Researcher: The target is phage tail assembly chaperone G from Enterococcus.

Target sequence: MAIKIKFKLNGKNRTFTQQTINARKMRKLFKFYSDMSKVENGETTKSELDVLDDMLILVENFFDDQDVNFDNLLDGLEATELMPTLQDVFEQVAQLGQDEKKI

Starting minibinder: MSEEEVEELREEALELADRIAELQDERMEELGGDPSRYKKSREFLKEAIRQLNGESLEEVVRRARRVLKEPKPSLVRIKMFVMSVAFLYMMQ

Modelled complex:
Amino acid sequence: MAIKIKFKLNGKNRTFTQQTINARKMRKLFKFYSDMSKVENGETTKSELDVLDDMLILVENFFDDQDVNFDNLLDGLEATELMPTLQDVFEQVAQLGQDEKKI
Amino acid sequence: MSEEEVEELREEALELADRIAELQDERMEELGGDPSRYKKSREFLKEAIRQLNGESLEEVVRRARRVLKEPKPSLVRIKMFVMSVAFLYMMQ
Repeated sequence: MAIKIKFKLNGKNRTFTQQTINARKMRKLFKFYSDMSKVENGETTKSELDVLDDMLILVENFFDDQDVNFDNLLDGLEATELMPTLQDVFEQVAQLGQDEKKI
Repeated sequence: MSEEEVEELREEALELADRIAELQDERMEELGGDPSRYKKSREFLKEAIRQLNGESLEEVVRRARRVLKEPKPSLVRIKMFVMSVAFLYMMQ
């Protein structure tokens, strides 16, 4: 089970694939969820820009390919595609985690 | 919690999630995008909620109600809700 992300790099539409998500990568997802829950509960404050930045950093973390990074994501996605593209990655990771439990 | 209470929460969670998905589509249209871009994500959201236990459903309803308190919630706040459902599904 692999996760995929698509964005433009160097003028070309590219698809990047991450075959597996190891425990270190999953731990960062758990940390992100914990932090966002604190924001939602009012325990901390975080600007919408900071939340977006955290989402981008988390996506960067999921892929071993160094071309999947914060700056390339911001440069390679149209404004209307940024949030749905991040959401697609998170949904794929969630599905992968569920599928591994079924085995 | 009784099976009836869980199913009442599930129906409420599904209804609230549909309302949030409609807001997501409206925001996409406002930005000049195509709301059908979220079709697969909407299907994922519904299927995840159908499989959640009662404790997770309570959390989904609580979060959804918070998003819907605002007349025009930001796209980031909508995404935080959707990602929380995905996370709860994954952890179950």

Modeller: Every structure and outcome here comes from computational prediction, with nothing measured in an assay.

Researcher: On binder helix 4, F87 rests against target F30 and Y33. Can the F87E candidate out-bind the starting baseline?

Modeller: No, it is predicted to fall far short. Glutamate keeps Y33 but loses F30, and its charge probably suits this aromatic patch poorly.

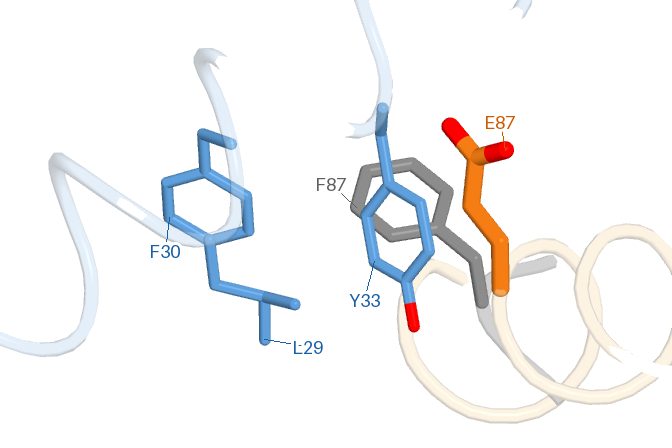
F87E beside target L29, F30 and Y33, with the old side chain gray, the new one orange and target residues blue. Here and below, any dashes link polar atoms that lie close in one sampled model; the text counts only contacts that most of the models share.

Researcher: The binder's last residue, Q92, grazes target Q98 and K101. What would you anticipate from Q92S?

Modeller: A predicted improvement, making this the baseline. Serine hydrogen-bonds to Q98 and adds backbone bonds with Q98 and K101. Its smaller size may let the tail settle closer.

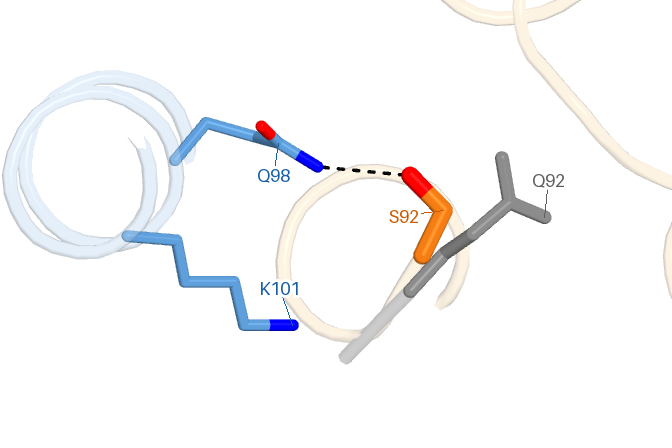
Q92S with target Q98 and K101.

Researcher: On binder helix 4, K79 lies against target M83 and Q87, hydrogen-bonding to the latter, while A86 skims target A94. Will the target be bound less tightly after K79S+A86Q?

Modeller: No, far more tightly in the prediction, so both mutations join the baseline. S79 keeps the Q87 bond, while Q86 meets target F90 and E91 and hydrogen-bonds to the E91 backbone. Glutamine may fill unused space, though neither mutation can be credited alone.

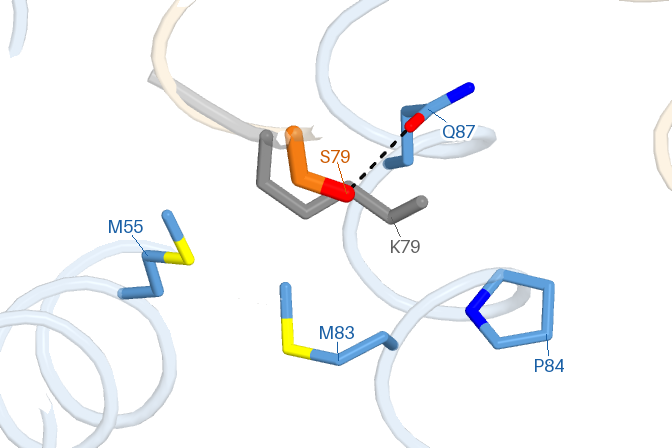
K79S with target M55, M83, P84 and Q87.

Researcher: Does F87G, removing the ring that meets target F30 and Y33, make the binder less sticky?

Modeller: Yes, less sticky as modelled, so the baseline stands. Glycine only brushes Y33, probably leaving the aromatic patch uncovered, and it may also loosen the helix.

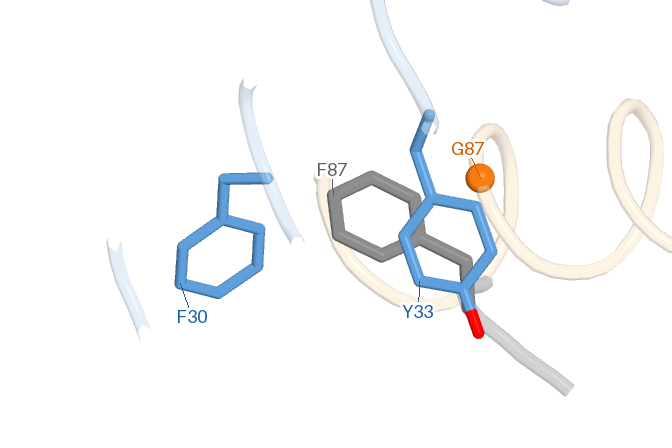
F87G with target F30 and Y33.

Researcher: F44, on binder helix 2, contacts target E91 and Q95, while V76, on helix 4, contacts target E48, V51 and M83. Can F44A+V76K out-bind the baseline?

Modeller: No, it falls far short in the prediction. A44 has no lasting contact, and K76 trades target V51 for L52. Losing the ring or placing charge among nonpolar residues could each be costly.

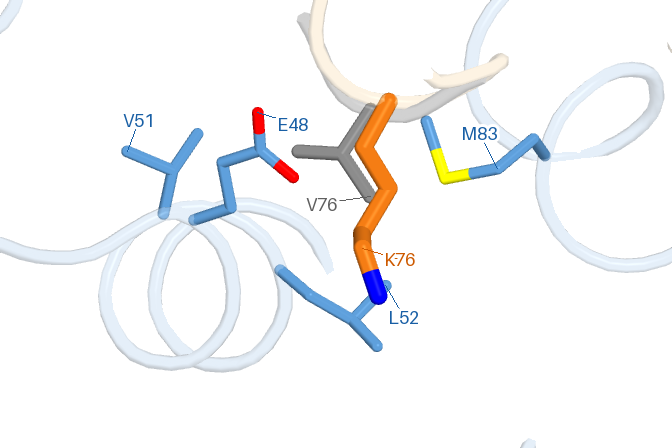
V76K with target E48, V51, L52 and M83.

Researcher: S84, on binder helix 4, lightly touches target Y33. What would you expect from S84E?

Modeller: Essentially no change in predicted binding, so serine stays. Glutamate also just grazes Y33, suggesting a peripheral position with room for charge.

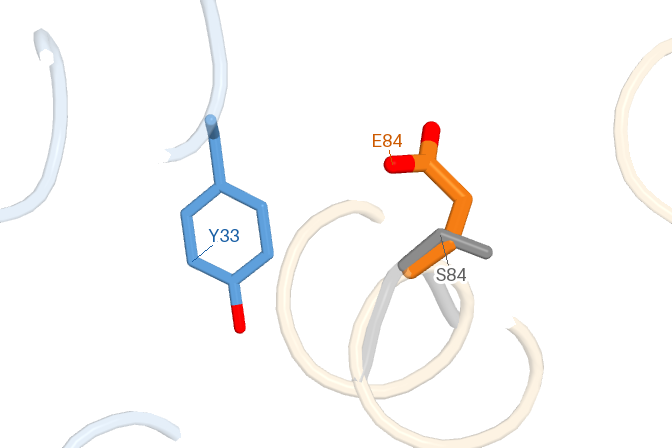
S84E with target Y33.

Researcher: Binder F44 leans on target E91 and Q95, and R77, on helix 4, forms a salt bridge with target E40. Is the target held less tightly after F44L+R77F?

Modeller: Yes, less tightly, as computed. L44 keeps Q95 but loses E91, and F77 only skims target E40 and E48. The smaller side chain at 44, the lost charge pairing, or both may be responsible.

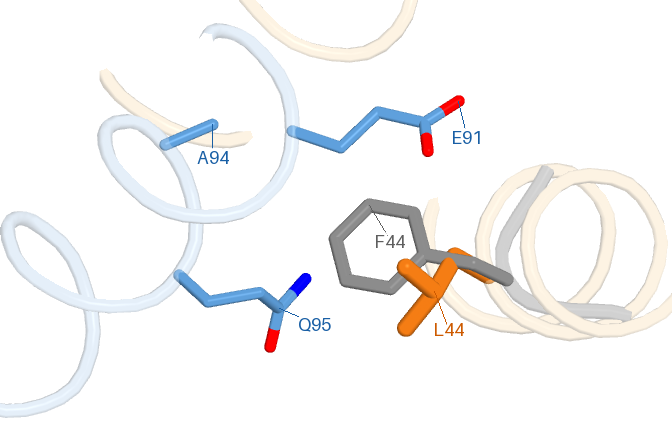
F44L with target E91, A94 and Q95.

Researcher: The binder's M83, on helix 4, nestles among target F32, Y33, M55 and F90. Does M83I make it less sticky?

Modeller: No, it is predicted to be about equally sticky, and methionine stays. Isoleucine contacts target M36, M55 and F90, so this pocket seems to accept another nonpolar shape.

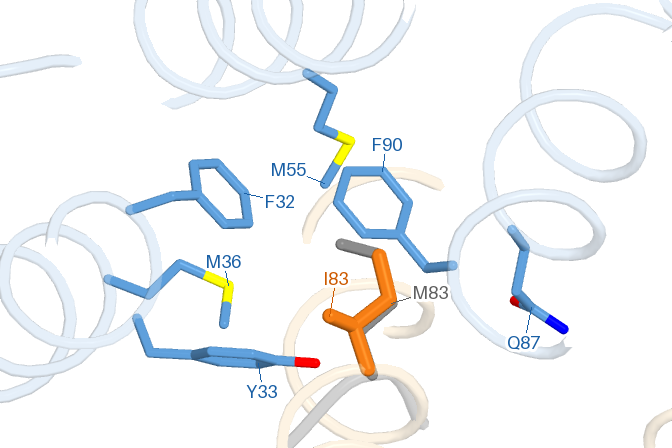
M83I with target F32, Y33, M36, M55 and F90.

Researcher: M90, on binder helix 4, reaches target M26, L29, V93, A94 and G97, while F44 covers target E91 and Q95. Can F44K+M90L out-bind the baseline?

Modeller: No, it is predicted to fall short. K44 scarcely reaches E91 and Q95, and L90 sits against target F30, Y33, G97 and Q98. Branched leucine may fit methionine's pocket poorly, but the mutations' effects cannot be separated.

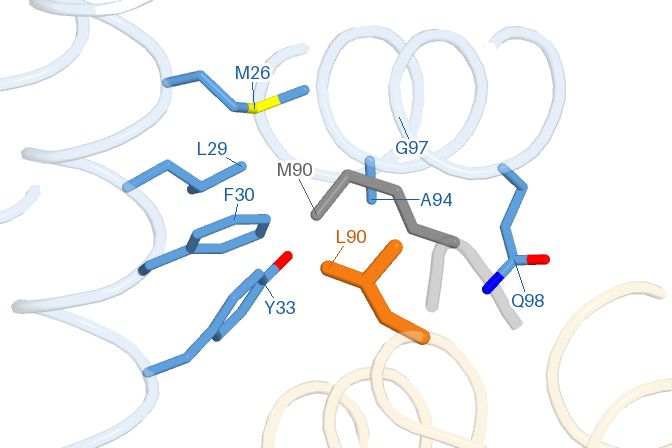
M90L with target M26, L29, F30, Y33, G97 and Q98.

Researcher: What would you anticipate from M90V alone, in that pocket around target M26, L29 and V93?

Modeller: A decline in computed binding. Valine retains the backbone hydrogen bond with target K101 but loses the pocket contacts, probably because it is too short.

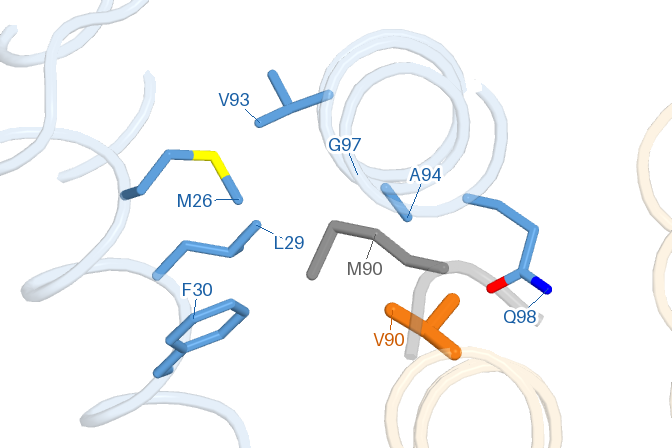
M90V with target M26, L29, V93, A94 and G97.

Researcher: E59, on binder helix 3, has no stable target contact, whereas Q86 lies against target F90 and E91. Will binding be less tight after E59K+Q86R?

Modeller: Yes, far less tight in the prediction. K59 remains unengaged, while R86 moves to target Y33, giving up F90 and the E91 backbone bond. That makes Q86R the likelier cause, though E59K could contribute.

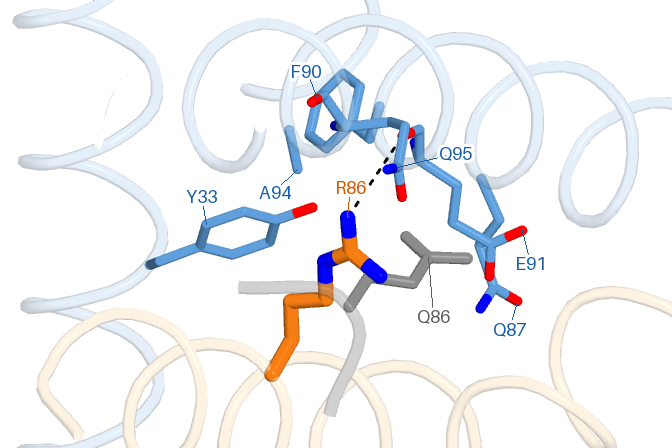
Q86R with target Y33, F90 and E91.

Researcher: M28, on binder helix 1, touches target T80 and P84, and S84 grazes target Y33. Is the M28F+S84R candidate less sticky?

Modeller: No, about equally sticky as modelled, so neither mutation is kept. F28 holds the same contacts. R84 hydrogen-bonds to target S37 and the Y33 backbone and pairs with E40, but binder R66 and R77 lose their E40 salt bridges, perhaps cancelling the gain.

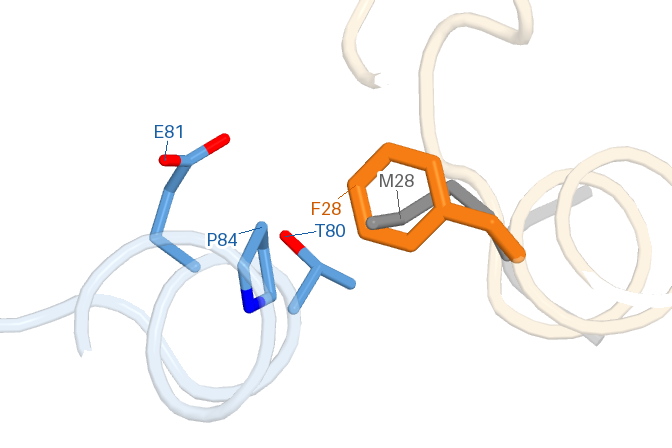
M28F with target T80, E81 and P84.

Researcher: R66, on binder helix 3, pairs with target E40, and S92 bonds with target Q98 and K101. Can R66K+S92M out-bind the baseline?

Modeller: No, the prediction is a tie. Lysine preserves the E40 contacts, and M92 keeps the backbone bonds. Serine's additional Q98 bond seems dispensable, and small size alone is unlikely to explain its earlier benefit.

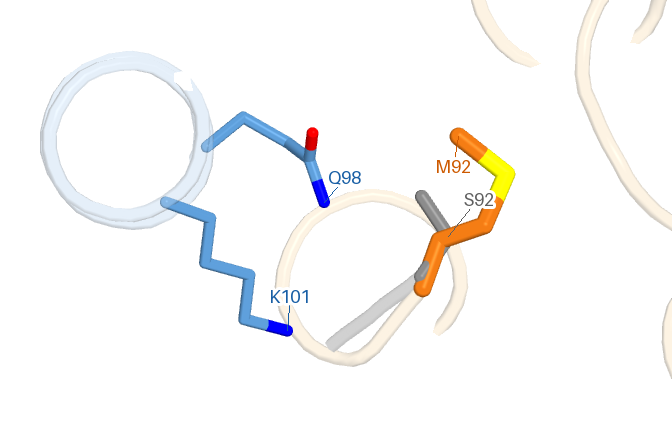
S92M with target Q98 and K101.

Researcher: S41, on binder helix 2, hydrogen-bonds to target Q87, while R66 engages target E40. What would you expect from S41G+R66K?

Modeller: Essentially no predicted change. G41 merely brushes target E91, and K66 keeps the salt bridge. The serine's bond appears to matter little.

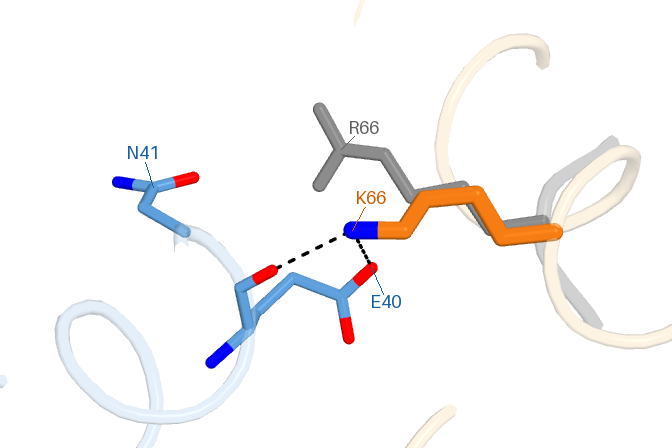
R66K with target E40 and N41.

Researcher: Y38, on binder helix 2, rests on target P84, and F87 on target F30 and Y33. Is the target bound less tightly after Y38Q+F87I?

Modeller: Yes, far less tightly, as computed. Yet Q38 keeps P84, and I87 keeps F30 and Y33 while adding L29, so these contacts do not explain the drop. Aromatic shape may matter at either position, as may hydrogen bonds lost elsewhere to target Q87.

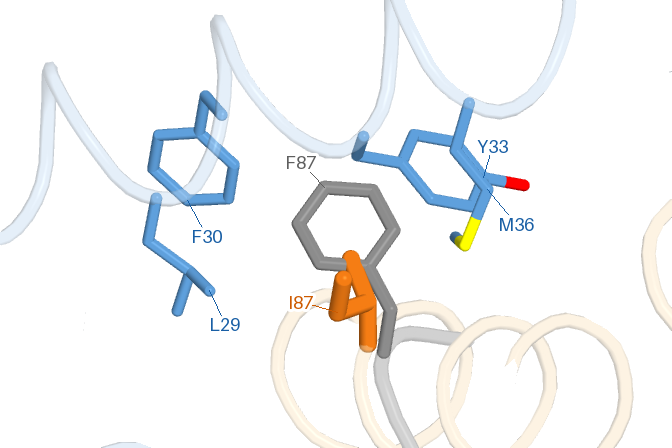
F87I with target L29, F30, Y33 and M36.

Researcher: L75, on binder helix 4, touches target M83. Does L75M make the binder less sticky?

Modeller: No, predicted stickiness is about equal. Methionine meets the same residue, and either nonpolar side chain apparently serves.

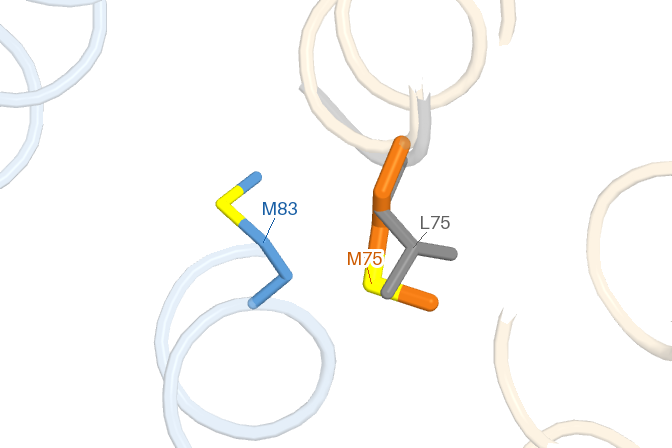
L75M with target M83.

Researcher: K72, in a binder loop, makes no persistent target contact. Can K72G out-bind the baseline?

Modeller: No, it ties in the prediction. Glycine is also out of contact, which probably explains the tolerance.

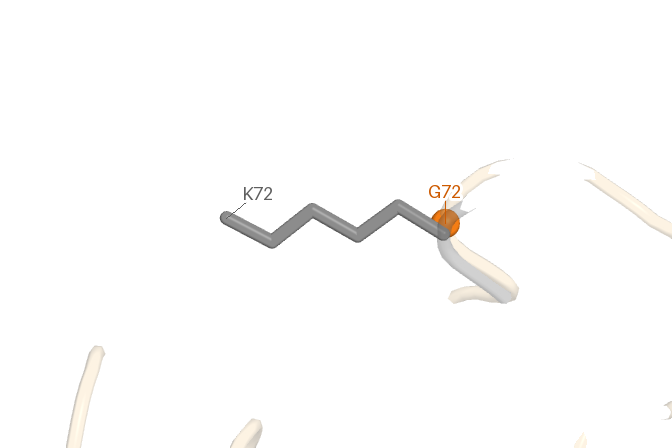
K72G, with no target residue near enough to draw.

Researcher: Y89, on binder helix 4, lies against target Q98 and shares a backbone hydrogen bond with it. What would you anticipate from Y89S?

Modeller: A predicted decline. Serine hydrogen-bonds to Q98, but that probably cannot replace the ring's broad contact.

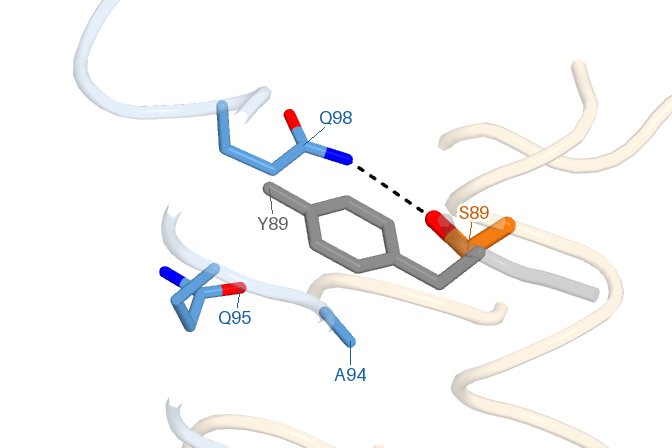
Y89S with target A94, Q95 and Q98.

Researcher: Which design comes out best overall?

Modeller: The one carrying K79S+A86Q+Q92S, predicted to bind far better than the start, with a confidently modelled interface.

Final sequence: MSEEEVEELREEALELADRIAELQDERMEELGGDPSRYKKSREFLKEAIRQLNGESLEEVVRRARRVLKEPKPSLVRISMFVMSVQFLYMMS

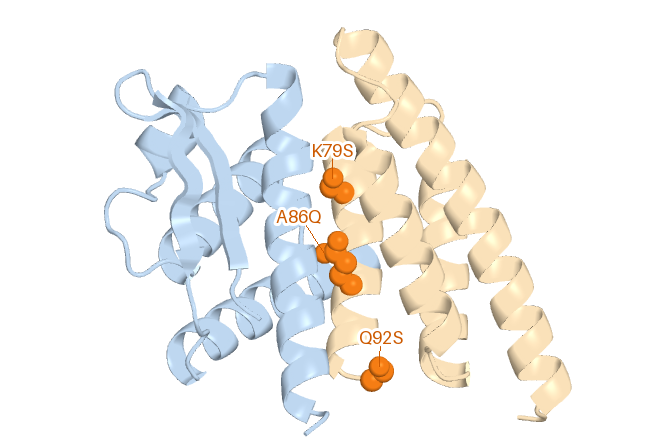
The final complex, with the target pale blue, the binder pale orange and the side chains changed by K79S+A86Q+Q92S as orange spheres.

Researcher: What does this target want from a binder?

Modeller: The predictions favor an interface built around binder helix 4. It offers phenylalanine at 87 to target F30 and Y33, a long methionine at 90 to the pocket around target M26 and L29, and methionine or isoleucine at 83 to target M55 and F90. Binder Y89 covers target Q98. Polar contacts complete the fit: binder S79 and Q86, favored as a pair, bond to target Q87 and the E91 backbone, while the tail makes backbone bonds with target Q98 and K101.

The predictions argue against glutamate or glycine at binder position 87, valine at 90 and serine at 89. Paired mutations suggest, less firmly, keeping binder Y38, F44, V76 and R77 and avoiding arginine at 86 or isoleucine at 87. Binder positions 28, 41, 66, 72, 75 and 84 tolerate the substitutions tried, and extra positive charge near target E40 shows no predicted gain.